Researcher: This site on bacterial ribosomal protein uL22 is mostly helical, with exposed nonpolar side chains among charged and polar ones. A nanobody has to cover the greasy surface without stranding those neighbours.

The target is: MIAKAEVRYIRGSARKIRQVIDMIRGMNAVEAMNVLKFINKKPTYYVSKVLHSAVANAKSKGLDAQTLVISKITADEGPRWKRYRAATFGRAGEILKKTSHIKVELDLAHQTAPAPAEKPKKSILKRRVVRAKTSKK

The starting nanobody, numbered sequentially along its chain, is: QWQLVESGGGLVQAGGSLRLSCTASGFTSEPNVMGWYRQTAGNEREWVAFITRSGRPQYADSVKGRFTISRDNAKNTVYLQMNSLKPEDTAVYYCAAASYYEEDPSWGQGTPVTVSS

In silico complex, binder last:
């Protein structure tokens, strides 16, 4: 992953947020920003905000926004918040409002970096000067 | 700025079909997203369907299975095939387009659709 961003404790159910997320998962970041701009619904505000933050983080590293794809995007349920409203005379009614967390990870569109902790499949590392994979080591 | 020209609206009986089209012009590259909103009197505009430049369509729940969006990138044109129309589909339909280079979406003038019972 090249860049990421997270927003936590936003008002809204993770299920509704996932409906938006599913429309853009795996999409080029610029294309996704344009989809979110088009929809302009309450969940899209927060999804758009976190996506723009992840793109800004990538730009601070000198990356071009057009080269980025959404490699991972998730919504998780957070704690519920107590809200009070004047539901009856002089008495506040308690309601529980759901919160959610949104996380975005970006990567380069044309490049999948080798997994840093994972050895390449033998068929994919035909590069010269690769350490001999034979068991002599 | 994108110029968007809609056509195909009109009056149709319930159960009927209409095909809307919208052509985008006035730019050097094709829009990243094109699609449709609609608005009934006294209500907010609601999105209906969109399609990306890569051809990925999405629909509002209220129109899934009845409406089909398609796109001809060579002509910068988006189409909305509306089947099994209901009186509640009566609205002014607005074409919209978004691209990376524009902060705000561009809108057409709207084409009225009336579905009579």
């Amino acid at each position: 992953m090249i860049a990421k961003a997270e927003v936590r404790y936003i008002r809204g159910s993770a299920r509704k947020i996932r409906q938006v997320i599913d429309m853009i998962r795996g999409m080029n970041a610029v294309e996704a920003m344009n989809v979110l701009k088009f929809i302009n619904k309450k969940p899209t505000y927060y999804v758009s905000k976190v996506l723009h933050s992840a793109v800004a983080n990538a730009k601070s590293k000198g990356l071009d926004a057009q080269t980025l794809v959404i490699s991972k995007i998730t919504a998780d349920e957070g704690p519920r918040w107590k809200r009070y409203r004047a539901a009856t005379f002089g008495r506040a009614g308690e309601i529980l409002k759901k919160t959610s967390h949104i996380k975005v990870e970006l990567d380069l569109a044309h490049q999948t970096a080798p997994a840093p902790a994972e050895k390449p499949k033998k068929s994919i590392l035909k590069r010269r000067v690769v350490r001999a994979k034979t068991s002599k080591k | 700025q994108w110029q968007l020209v809609e056509s195909g609206g009109g009056l149709v009986q319930a159960g009927g079909s209409l095909r809307l089209s919208c052509t985008a012009s006035g730019f050097t590259s094709e829009p990243n997203v094109m699609g449709w909103y609609r608005q009934t009197a006294g209500n907010e505009r609601e999105w209906v369907a969109f399609i990306t430049r890569s051809g990925r369509p999405q629909y509002a729940d209220s129109v899934k299975g009845r409406f089909t969006i398609s796109r001809d990138n060579a002509k910068n044109t988006v189409y909305l095939q509306m089947n099994s129309l209901k009186p509640e589909d009566t609205a002014v339909y607005y074409c919209a387009a978004a691209s990376y280079y524009e902060e705000d979406p561009s809108w057409g003038q709207g084409t009225p659709v009336t579905v009579s019972s």

How do they meet?

Modeller: Every structure and outcome here is computed, and none has been tested experimentally. Binder V33, Y37, F50 and A96 gather around target F38. In CDR2, T52 and S54 hydrogen-bond to target E31, while the CDR3 backbone bonds to target N34 and K37.

Researcher: The first step combines G35K, S99K and Y100L. Is binding up, down or flat?

Modeller: Far down, in the prediction. Originally, binder G35 grazes target F38, the S99 backbone bonds to target K37, and Y100 rests on target V30. The variant has no reliable pose. Lysine may crowd the space beside F38, but no single mutation can be blamed.

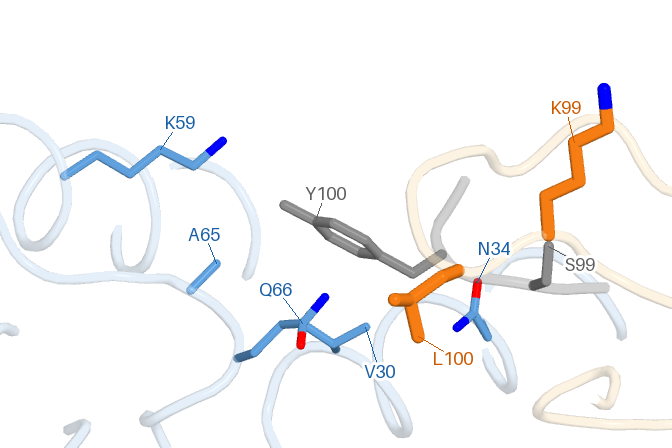
Y100L and S99K are overlaid on the earlier pose near target V30, N34 and K59, with old side chains gray, new ones orange and target residues blue. These views use one predicted model apiece and draw its polar contacts as dashes; some don't hold up in repeat predictions, and the text doesn't count them.

Researcher: I only have budget for improvements. Does G35A with R53Y and S99R qualify?

Modeller: It doesn't; predicted binding goes down. In the baseline, binder G35 and R53 only brush target F38 and E31, respectively, and S99 bonds through its backbone. The variant cannot be placed confidently, so contacts leave the loss unexplained.

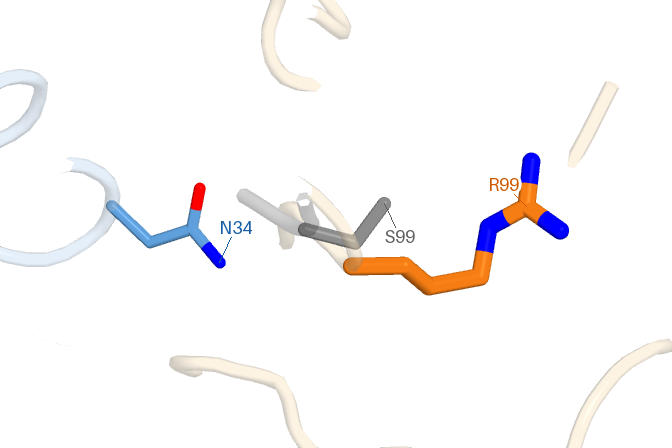
S99R is shown with target N34.

Researcher: Is binding preserved, improved or reduced following R56F?

Modeller: Reduced, as modelled. Binder R56 lies against target M27 and hydrogen-bonds to the target's M23 backbone. Phenylalanine's ring cannot donate that bond, a plausible cost, though the new pose is uncertain.

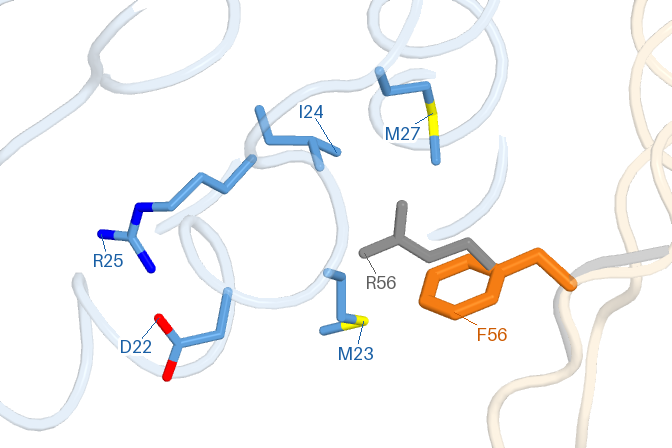
R56F is overlaid on the earlier pose near target M23, R25 and M27.

Researcher: Does S54A retain, exceed or fall short of the baseline's binding?

Modeller: It is predicted to fall short. Alanine removes the hydroxyl that bonds to target E31, which probably matters beside a carboxylate, although no dependable pose confirms it. The starting design remains the baseline.

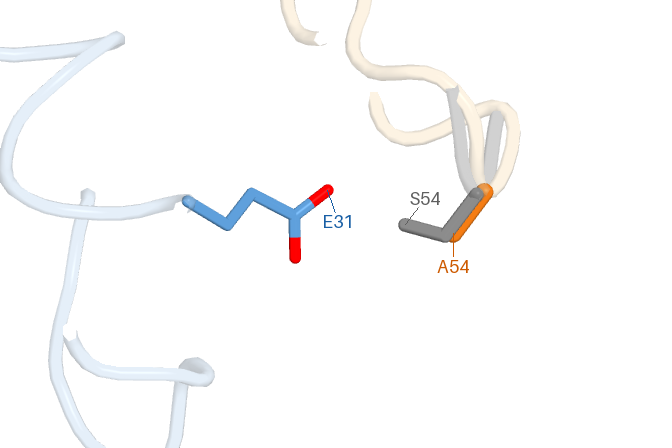
S54A is overlaid on the earlier pose beside target E31.

Researcher: Up, down or flat after P105L?

Modeller: Predicted binding is up, making this the baseline. Proline in CDR3 scarcely reaches target K37, whereas leucine packs against both K37 and F38, probably covering more nonpolar surface. The pose also shifts: binder A98 meets target N34 and binder Y100 bonds to target K59, while binder F50 leaves target M23.

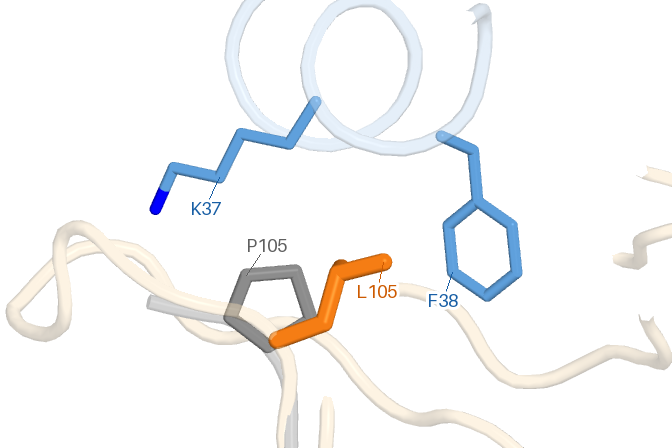
P105L is shown with target K37 and F38, the old binder overlaid on the new pose.

Researcher: Does S99V earn a place in my budget?

Modeller: No; computed binding is about flat, so serine stays. Valine keeps the bond to target K37, which needs only the backbone. The pose shifts and some contacts go, including binder W47 with target M23, at little apparent cost.

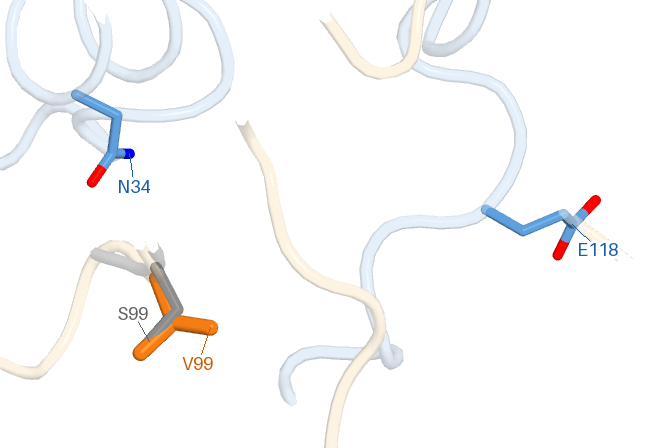
S99V is shown with target N34 and E118.

Researcher: Do S29L, Q58L and S99Y together preserve, improve or reduce binding?

Modeller: They reduce predicted binding. Binder position 29 goes from grazing target A117 to resting on target P120, while 58 keeps target M23 and 99 keeps its bond to target K37. Elsewhere, binder R45 and Y100 lose backbone bonds to target N40 and N34, and binder W47 leaves M23. Those losses may outweigh the new packing, but the responsible mutation is unclear.

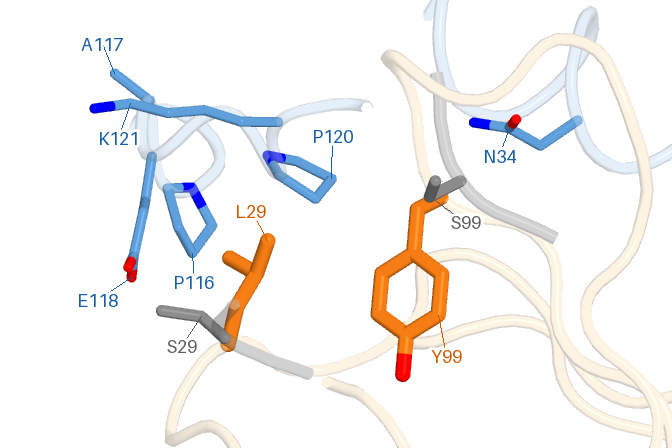
S99Y and S29L are shown with target N34, A117 and P120.

Researcher: Does E102Y match, exceed or fall short of the baseline?

Modeller: It roughly matches it in the prediction and is not kept. Either residue bonds to target K37 through its backbone, suggesting that the negative charge is dispensable. Binder Y100 loses its bond to target K59.

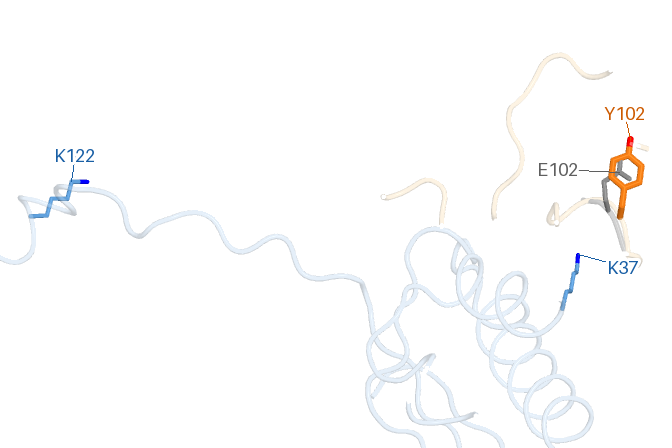
E102Y is shown with target K37 and K122.

Researcher: Binding after S29G: up, down or flat?

Modeller: About flat, as computed, so serine stays. Glycine still skims target A117, and now E118. Binder W2 and F27 gain packing on target E118, and binder T28 pairs backbones with target K119. That may offset the bonds lost from binder N32 and Y100 to target N34, and from binder S54 to target E31.

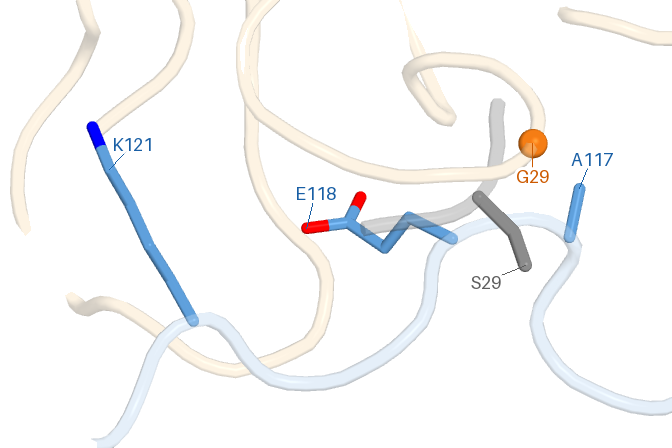
S29G is shown with target A117, E118 and K121.

Researcher: Does P31Y qualify as an improvement?

Modeller: It qualifies; predicted binding rises, and it joins the baseline. Neither residue at this CDR1 position touches the target consistently, so direct contacts don't explain the gain. The pose shifts, bringing binder W47 onto target F38 and I39, while binder N32 and R45 lose bonds to target N34 and N40. Removing proline may let the loop settle differently.

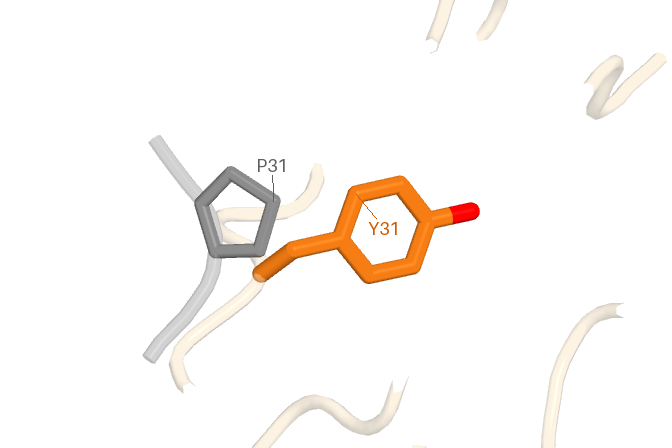
P31Y is shown with no target residue near enough to draw.

Researcher: Is binding preserved, improved or reduced with S54N?

Modeller: Reduced, by prediction. Serine hydrogen-bonds to target E31, but asparagine hardly touches it, and binder W47 comes off target F38 and I39. Taken with S54A, this suggests that the position suits a small hydroxyl, with neither smallness nor polarity enough alone.

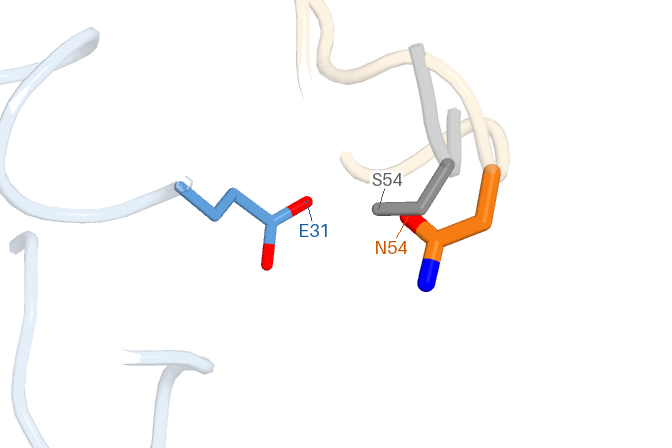
S54N is shown with target E31.

Researcher: Does G35Y with R56N and S99T retain, exceed or fall short of the baseline's binding?

Modeller: It is predicted to fall far short. Beforehand, binder G35 sits just beside target F38, R56 leans on target M27, and the S99 backbone bonds to target K37. No trustworthy pose emerges afterward. Tyrosine may be too bulky or asparagine too short, but this step cannot separate the causes.

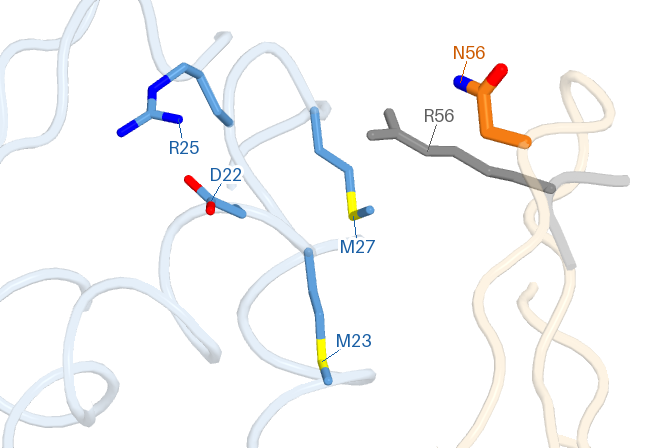
R56N is shown with target D22, M23, R25 and M27.

Researcher: And S99E: up, down or flat?

Modeller: Essentially flat in the prediction, leaving the baseline unchanged. The backbone bond to target K37 persists, and the added negative charge brings no evident benefit.

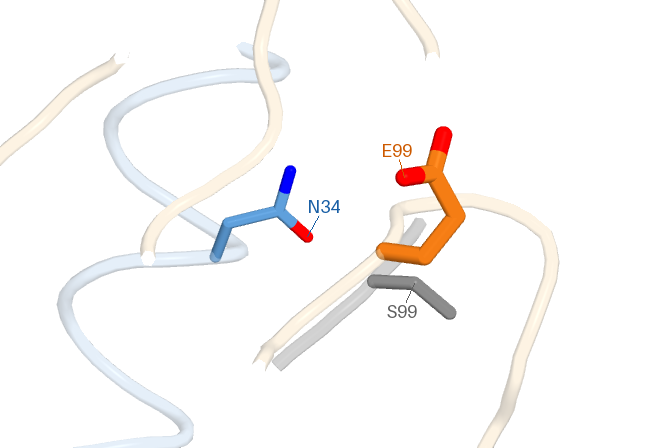
S99E is shown with target N34.

Researcher: Is the combination of R53Y, S99D and E103Y worth my budget?

Modeller: It is; modelled binding goes up, and all three enter the baseline. Binder Y53 makes a backbone bond to target E31, which arginine only brushed. D99 keeps the backbone bond to target K37, and position 103 still just grazes that lysine. Binder Y31 also gains packing on target Q66. The new contacts may explain the gain, but no mutation earns individual credit, and R53Y also appears in an earlier losing combination.

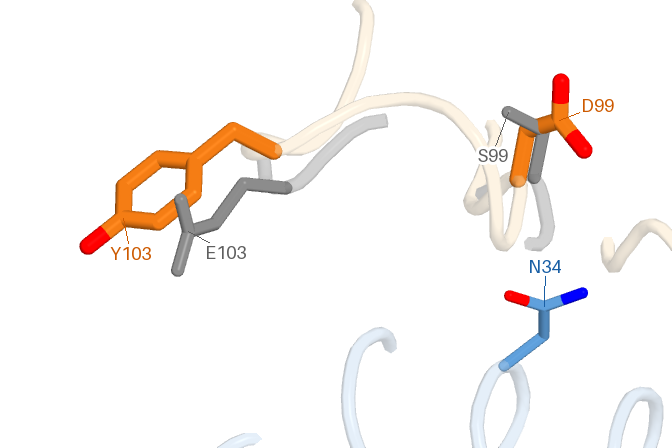
S99D and E103Y are shown with target N34, the old binder overlaid on the new pose.

Researcher: Does Y100V preserve, improve or reduce binding?

Modeller: Predicted binding is roughly preserved, and tyrosine stays. Binder Y100 covers target V30 and M33, bonds to target K59 and makes a backbone bond to target N34. Valine merely skims V30 and N34, and binder Y101 loses its bond to target Q66. New packing of binder W47 and F50 on target M23 may compensate.

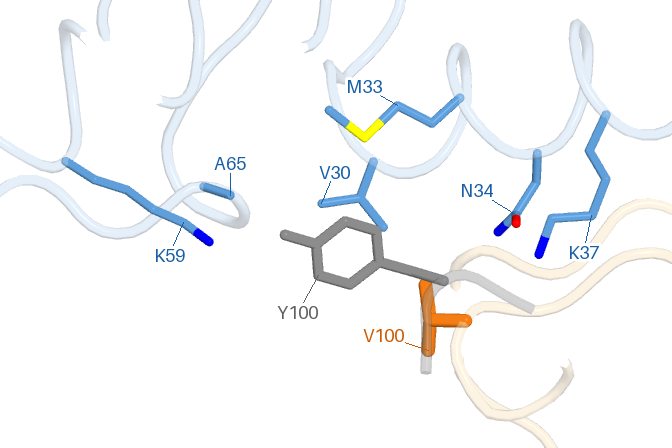
Y100V is shown with target V30, M33, N34 and K59.

Researcher: Which design is best overall?

Modeller: The one carrying P31Y, R53Y, S99D, E103Y and P105L. Its predicted binding is far better than the start's, with moderate confidence in the interface.

Its sequence is: QWQLVESGGGLVQAGGSLRLSCTASGFTSEYNVMGWYRQTAGNEREWVAFITYSGRPQYADSVKGRFTISRDNAKNTVYLQMNSLKPEDTAVYYCAAADYYEYDLSWGQGTPVTVSS

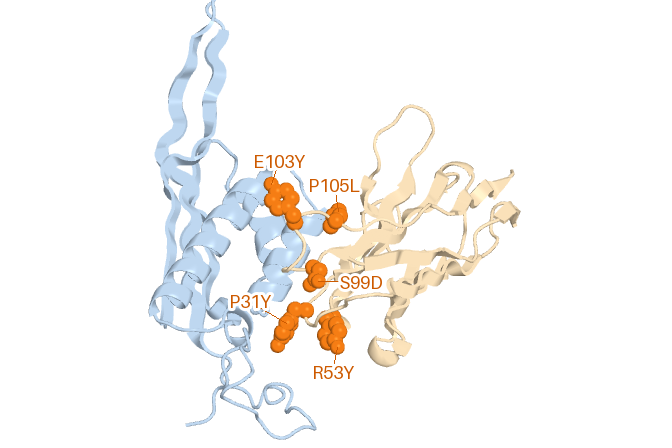
The final complex has the target in pale blue, the binder in pale orange and side chains that differ from the start as orange spheres.

Researcher: So what does this target want from a binder?

Modeller: The predictions favor nonpolar and aromatic cover around target F38, from binder V33, Y37, W47, F50, A96, A98 and leucine at 105. They favor serine at binder 54 facing target E31, arginine at 56 along target M27, and tyrosine over proline at 31, which ends up against target N28, V30, E31 and Q66.

Binder positions 99 and 102 hold target K37 through their backbones and tolerate different side chains, while 100 accepts tyrosine or valine. The predictions argue against alanine or asparagine at binder 54 and phenylalanine at 56. Enlarging binder G35 also looks risky, although every variant that does so carries other mutations.